# Side-chain changes in a minibinder against an enoyl-CoA hydratase/isomerase family protein

The site on this Endozoicomonadaceae protein posed a mixed chemical problem: a strand edge offering backbone hydrogen bonds lay beside a hydrophobic patch bordered by charged residues. A 65-residue minibinder had to accommodate all three features.

Target sequence: MSVLDIAKETGVTTAVLNNPPANVLTIDLINEVNQFLASVDRDPDTKVVIFKSANPLFFSAHFDLNLINGTPDGQAGCMAFSQMIKKLKQLKPLSIAIVDGCARGGGDEFVMACDLSFGTENAVFAQPEIGVNIPTGGQGGGGNTPVVWGAVKRCSLY

Starting binder: MPSIYSELSKRKEITEKIGPNKKKIEDFLGENKIKFELNKKTLRIKVSSSEEALEIFEALLKSFQ

Structure prediction before any mutation:
């Protein structure tokens, strides 16, 4: 089952994150995003990419913590995430994130890698709780959490 | 949105790379009293809905002549 729903219109391609229950950045989601980024980077008709979520509560809860395990597969997953962030920052089309829920940890790094981001009143941007090792896939690890405890507790249900 | 595609085709700089243009975007937002937050190097534009996000984006593209 695909975890990234893609819709192309003239000039604009929209990718909807749909990885229940919280759009955790699992290897499957990371791989589908990486394939999508490569596709739109080759597509002369896509001028703008829009990332949205199918989940009204979560844009993306975080990077899959099960991949932080010291194994070769876990390391490959962390590398794939880092590559995704790098590719997104260098993407030829303009990238936009429209956030209507929680974007946390690696999910917030995803949003920050886009050229523009929009947040509704429901948007919560947070880093994970202290003591959790999360791979830094880009420039934004740890620096993005001015509103921590109330909002973070709700988002950390996943 | 056909009108967005027409504007994108004319605005090579905004469609390929907007990093150098963040100051222009901030000025546009300020002039139009659109609330935003700058968190380190990340620009986060506050909207009431995803539909408003697209409306603001279209207006932004039109302002970049």
């Amino acid at each position: 089952m695909s975890v990234l729903d893609i819709a192309k219109e003239t000039g604009v391609t929209t990718a909807v994150l749909n990885n229940p229950p919280a759009n955790v950045l699992t290897i499957d989601l990371i791989n589908e995003v990486n394939q999508f980024l490569a596709s739109v980077d080759r597509d002369p008709d896509t001028k703008v990419v829009i990332f949205k979520s199918a989940n009204p509560l979560f844009f993306s809860a975080h990077f899959d913590l099960n991949l932080i395990n010291g194994t070769p597969d876990g390391q490959a997953g962390c590398m794939a995430f880092s590559q995704m962030i790098k590719k997104l920052k260098q993407l030829k089309p303009l990238s936009i994130a429209i956030v209507d829920g929680c974007a946390r940890g690696g999910g917030d790094e995803f949003v920050m890698a886009c050229d523009l981001s929009f947040g509704t009143e429901n948007a919560v941007f947070a880093q994970p709780e202290i003591g959790v090792n999360i791979p830094t896939g880009g420039q934004g690890g740890g620096g993005n959490t001015p509103v921590v405890w109330g909002a973070v507790k709700r988002c950390s249900l996943y | 949105m056909p009108s967005i595609y027409s504007e994108l085709s004319k605005r090579k700089e905004i469609t390929e790379k907007i990093g150098p243009n963040k100051k222009k975007i901030e000025d546009f937002l300020g002039e139009n009293k659109i609330k935003f937050e700058l968190n380190k190097k990340t620009l986060r534009i506050k909207v009431s809905s995803s539909e408003e996000a697209l409306e603001i984006f279209e207006a932004l593209l039109k302002s970049f002549q």

All structures and binding outcomes were computational estimates, and none was measured. Each step modified the incumbent, the best design so far, and was compared with it. Changes always refer to binder residues.

## 1. Glu16Ser + Ile25Tyr + Arg44Tyr + Val47Asn

Loop residue Glu16 had no steady contact, while Ile25 in helix 2 touched target Leu116. Arg44 in strand 2 formed a salt bridge with target Asp108 and lay against Phe125. Loop residue Val47 contacted target Phe118 and Thr120 and made a backbone hydrogen bond with Gly119.

The combination was predicted to destabilize the complex severely, leaving no reliable pose. Losing the charge pair or the valine's nonpolar surface could have contributed, but the effects were inseparable.

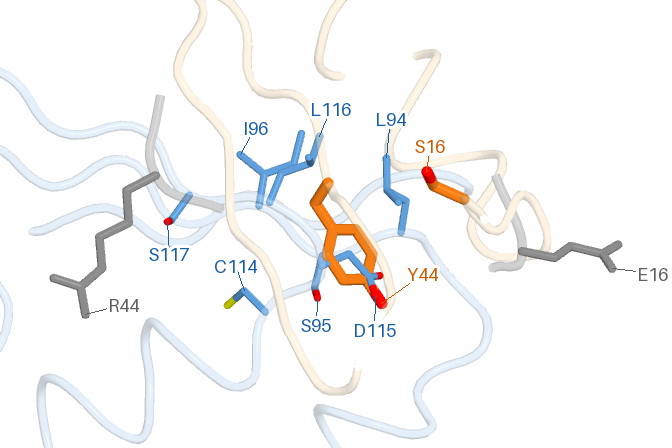
Arg44Tyr and Glu16Ser are overlaid on the earlier pose, with old side chains gray, new ones orange and target residues, including Leu94, Leu116 and Ser117, blue. Only one of the repeated predictions is pictured each time, with dashes for its possible hydrogen bonds; the text follows the consensus of the predictions, so the two can differ.

## 2. Thr15Leu + Ile45Val + Ser48Lys + Ser50Glu

Thr15 in helix 1 grazed target Lys47, Lys92 and Leu94. Ile45 in strand 2 paired with the backbone of target Ser117 and Gly119 and touched Phe118. Loop residue Ser48 lacked steady contacts, and Ser50 in helix 3 brushed target Ile98 and Thr120.

This variant scored above the start and became the incumbent. In a shifted pose, Leu15 met target Gly11, Val12, Lys47 and Val48, while Val45 preserved the strand contacts. Lys48 skimmed target Thr120 and Glu121, and Glu50 reached Ile98 and formed a salt bridge with Lys52. Added packing and charge pairing plausibly helped, though this step could credit no single change.

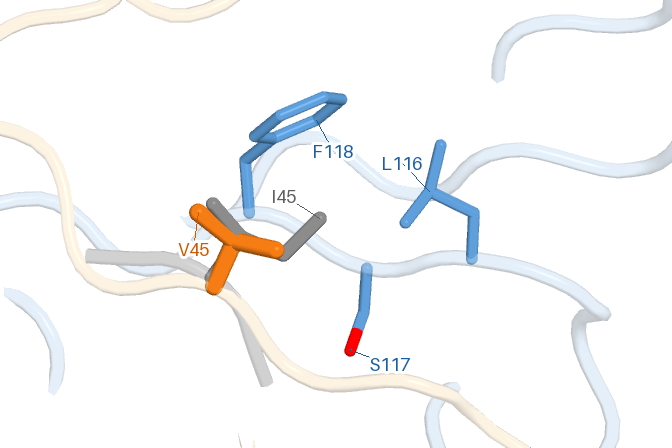
Ile45Val is shown beside target Leu116, Ser117 and Phe118.

## 3. Ala53Thr

Ala53 in helix 3 rested against target Ile98 and Phe118. The predicted effect was strongly negative, and no dependable pose emerged. A branched, partly polar side chain probably fitted poorly where a methyl group had met two hydrophobic residues.

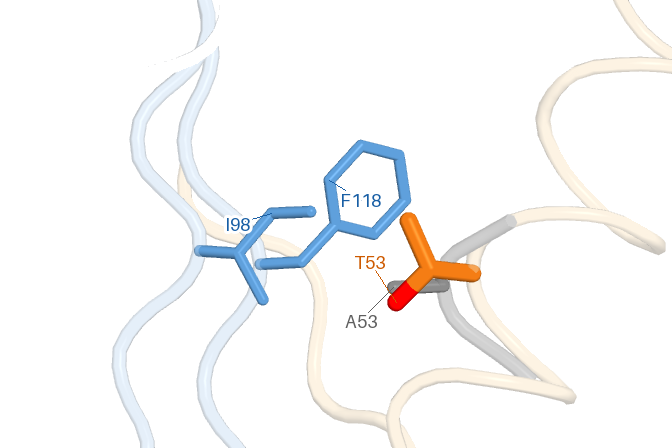
Ala53Thr is shown with target Ile98 and Phe118.

## 4. Thr42Arg

Thr42 in strand 2 touched target Met112 and hydrogen-bonded to Cys114 and Ser117. The variant scored far below the incumbent. As the pose shifted, arginine bonded to the backbone of target Met112 instead and approached Lys89. Like-charge repulsion and the loss of threonine's short-range bonds were likely causes.

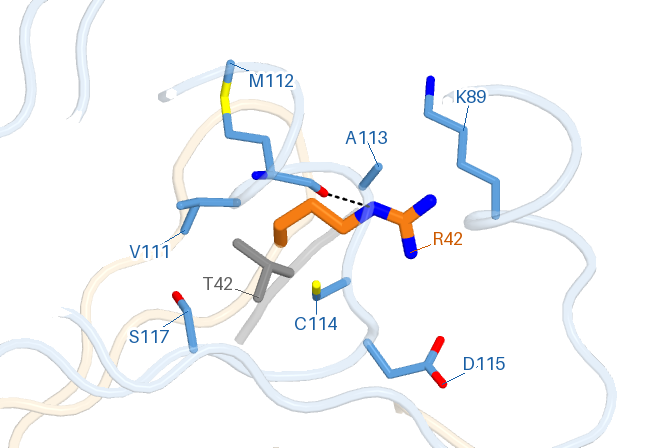
Thr42Arg is shown among target residues including Lys89, Met112, Cys114 and Ser117.

## 5. Leu15Gln + Pro20Val + Arg44Glu + Val45Leu

Leu15 lay against target Gly11, Val12, Lys47 and Val48, and loop residue Pro20 grazed Lys92, Leu94 and Asp115. Arg44 paired with target Asp108, and Val45 held the strand edge.

Together the changes were expected to hurt greatly, and the binder could not be placed reliably. Glutamate might have repelled target Asp108, although the other changes could also have been responsible.

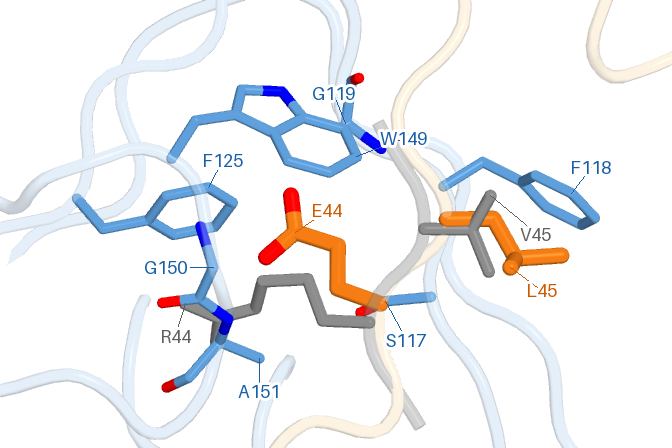
Arg44Glu and Val45Leu are shown near target Ser117, Phe118, Gly119 and Phe125.

## 6. Arg11Trp

Arg11 in helix 1 only brushed target Thr10 and Val12. The change was predicted to be harmful. Tryptophan found no steady partner, and binder Lys12 and Leu15 lost contact with target Thr10 and Val12, respectively, suggesting that the bulky ring disturbed the helix's seating.

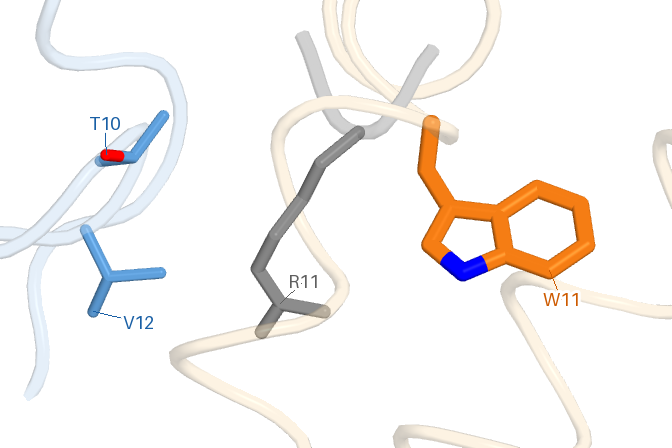
Arg11Trp is shown with target Thr10 and Val12.

## 7. Lys48Asn

Lys48 made glancing contact with target Thr120 and Glu121. Its replacement was predicted to destabilize the complex substantially. Asparagine had no steady contacts, and helix 1 lost packing against target Thr10 and Gly11. Attraction to target Glu121 may have mattered, but such faint contacts hardly explained the size of the effect.

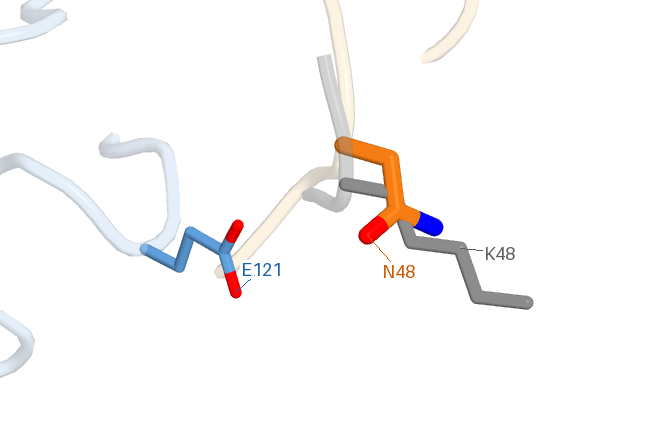
Lys48Asn is shown near target Glu121.

## 8. Ile56Ser

Ile56 in helix 3 lay against target Phe118. The serine variant scored well below the incumbent, with no trustworthy pose. A small polar side chain presumably could not replace isoleucine's hydrophobic cover over the ring.

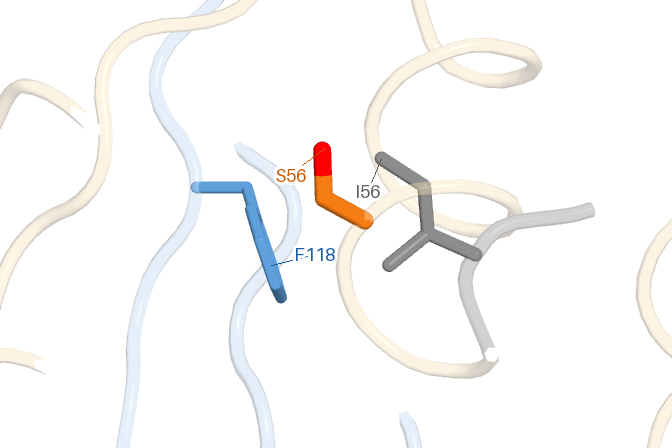
Ile56Ser is shown with target Phe118.

## 9. Pro20Lys

Pro20 lightly touched target Lys92, Leu94 and Asp115. The predicted effect was negative. Lysine made no steady contact, the pose moved, and binder Lys12 lost its salt bridge with target Asp45. Proline's rigidity may have helped to position the preceding helix.

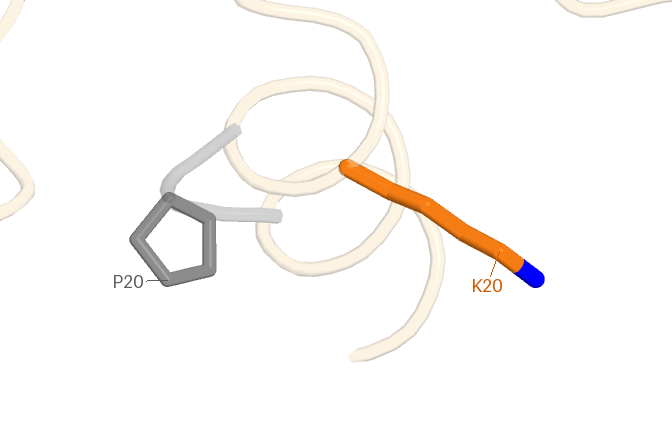
Pro20Lys is shown with the old binder overlaid on the new pose and no target residue close enough to draw.

## 10. Arg11Ala

Arg11 still sat at the fringe of target Thr10 and Val12. This change was predicted to stabilize the complex and was carried forward. Ala11 settled against target Leu94 in a shifted pose, and binder Lys12 left target Asp45 for Asp115. Given the tryptophan result, a small side chain probably let helix 1 approach the hydrophobic patch.

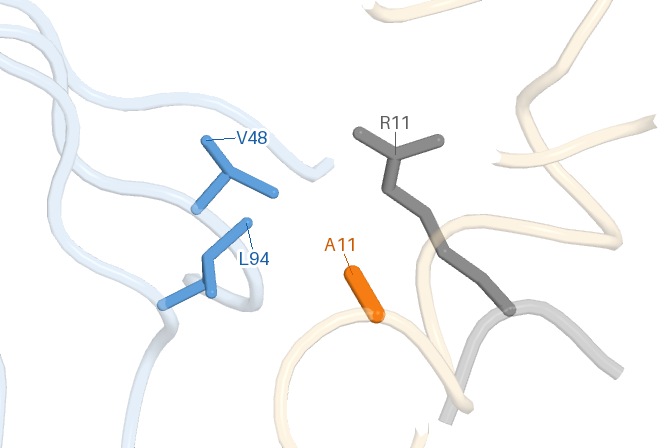
Arg11Ala is shown near target Val48 and Leu94, with the old binder overlaid on the new pose.

## 11. Ser9Gln

Ser9 in helix 1 grazed target Lys47. The change was expected to hurt considerably. Glutamine made the same faint contact, but Tyr5 lost target Thr10 and Gly11, and Ala11 lost target Leu94. The longer side chain may have unsettled the helix, though its own contacts did not show how.

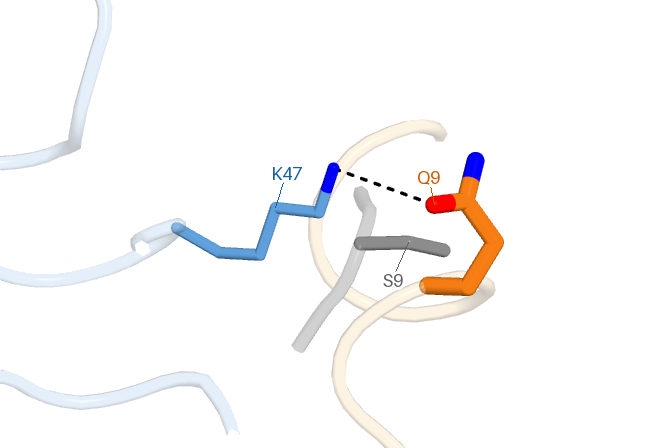
Ser9Gln is shown beside target Lys47.

## 12. Leu8Phe

Leu8 in helix 1 nestled against target Gly11 and Lys47. The predicted effect was large and negative. Phenylalanine met target Val12 and Val48 instead, while binder Lys12 and Lys17 lost packing on target Asp115, and Lys17 lost its hydrogen bond to Met112. The ring's shape apparently disturbed contacts farther along the chain.

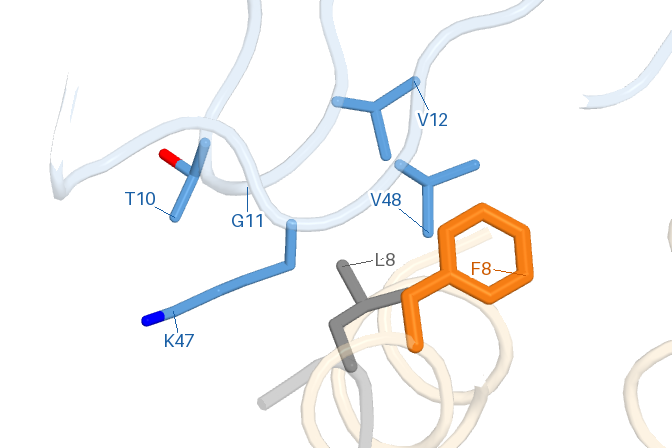
Leu8Phe is shown with target Thr10, Gly11, Val12, Lys47 and Val48.

## 13. Ala11Met + Lys12Arg + Val45Thr + Glu50Gly

Ala11 touched target Leu94. Lys12 lay along target Lys92 to Leu94, bonded to the backbone of Leu91 and paired with Asp115. Val45 contacted target Phe118 at the strand edge, and Glu50 engaged Lys52 and Ile98.

The set was predicted to be very harmful and gave no credible pose. Bulk at position 11, polarity at 45 and a helix-weakening glycine at 50 were all possible causes.

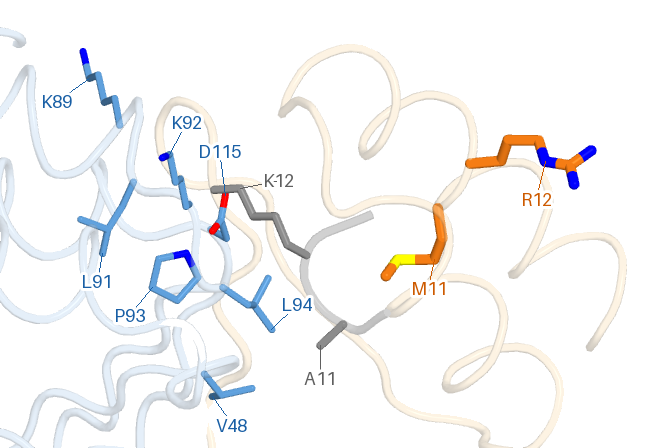
Lys12Arg and Ala11Met are overlaid on the earlier pose near target Leu91, Lys92, Leu94 and Asp115.

## 14. Glu50Ser

Glu50 combined packing on target Lys52 and Ile98 with a salt bridge to the lysine. Reverting it scored below the incumbent. Serine only skimmed those residues and target Thr120, so lost reach, lost charge or both could have been responsible.

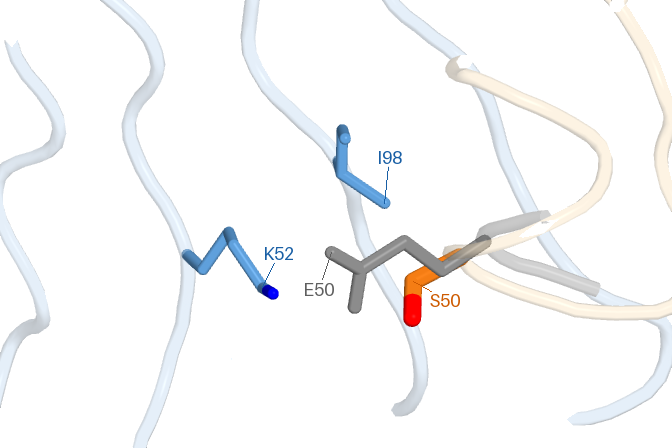
Glu50Ser is shown with target Lys52 and Ile98.

## 15. Glu50Lys

The same glutamate, in contact with target Lys52 and Ile98, was given the opposite charge. The change was predicted to be harmless but no improvement, and Glu50 stayed. Lysine lost the salt bridge yet lay against target Ile98 and Asp100. Alongside the serine result, this suggested that length mattered more than a particular charge.

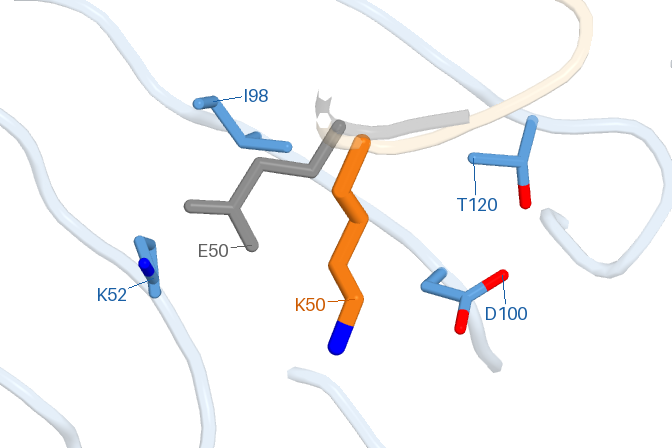
Glu50Lys is shown with target Lys52, Ile98, Asp100 and Thr120.

## 16. Glu7Leu

Glu7 in helix 1 had no steady target contact. The change was predicted to be helpful, and the variant became the incumbent. Leucine also made none, and binder Lys12 lost some packing on target Asp115. The contacts therefore did not explain the gain, which may have arisen within the binder.

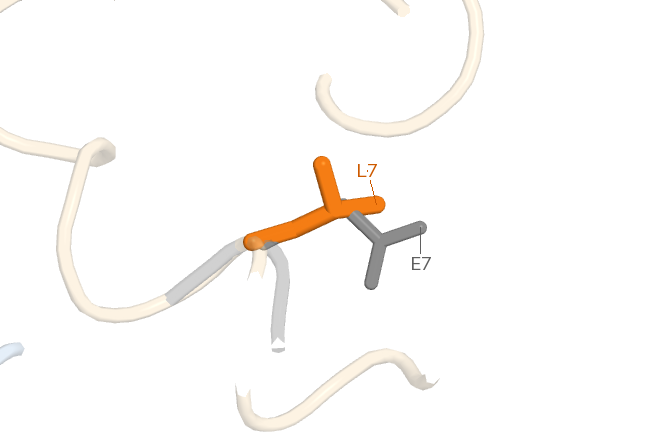
Glu7Leu is shown with no target residue close enough to draw.

## 17. Leu8Ile

Leu8 now contacted target Gly11, Val12 and Lys47. Its isomer scored far below the incumbent. Isoleucine traded target Val12 for Val48, Ala11 lost target Leu94, and Lys17 again lost its bond to target Met112. As with phenylalanine, hydrophobicity alone seemed insufficient without leucine's shape.

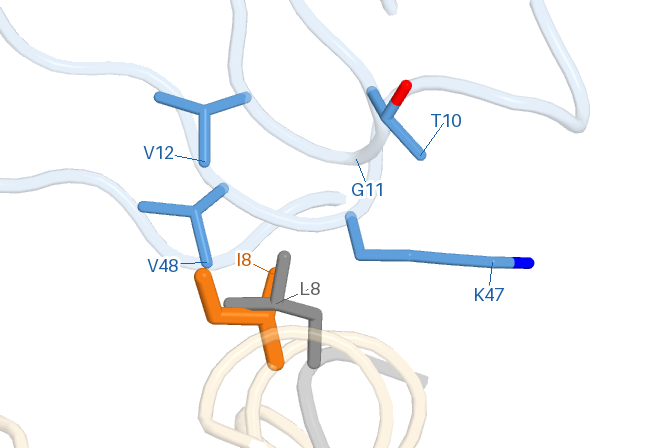
Leu8Ile is shown with target Thr10, Gly11, Val12, Lys47 and Val48.

## What the predictions favored

The best design came from step 16 and carried Glu7Leu + Arg11Ala + Thr15Leu + Ile45Val + Ser48Lys + Ser50Glu. It scored far above the start, with a confidently modelled interface.

Final binder: MPSIYSLLSKAKEILEKIGPNKKKIEDFLGENKIKFELNKKTLRVKVKSEEEALEIFEALLKSFQ

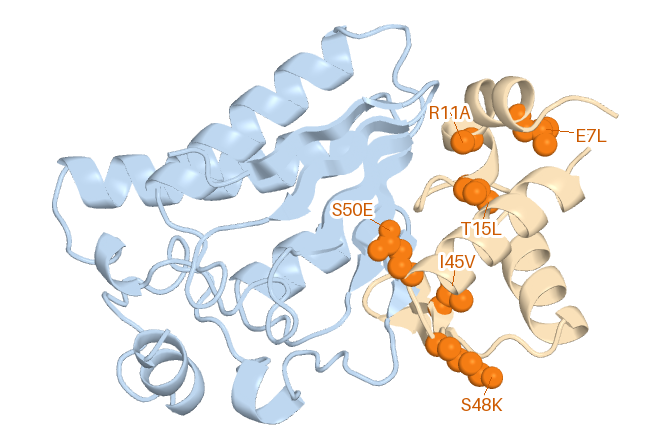
The final complex is shown with the target pale blue, the binder pale orange and side chains that differ from the start as orange spheres.

The predictions favored a binder whose Leu43, Val45 and Val47 paired with the target backbone at Ser117 and Gly119, with a compact, polar Thr42 beside target Met112. Target Phe118 was best covered by nonpolar residues, including a small Ala53 and a larger Ile56, while binder Phe57 met target Val48, Leu94 and Ile96. In helix 1, the preferred residues were leucine at 8, serine at 9 and alanine at 11, with Ala11 and Leu15 against target Leu94.

At the rim, binder Lys12 and Arg44 paired with target Asp115 and Asp108, although neither was tested alone. Position 50 favored a long side chain of either charge over target Ile98, and Pro20 and Lys48 appeared worth keeping despite sparse contacts. The predictions argued against polar replacements facing target Phe118, a positive charge near target Lys89, and bulkier or differently branched residues on the contact face of helix 1.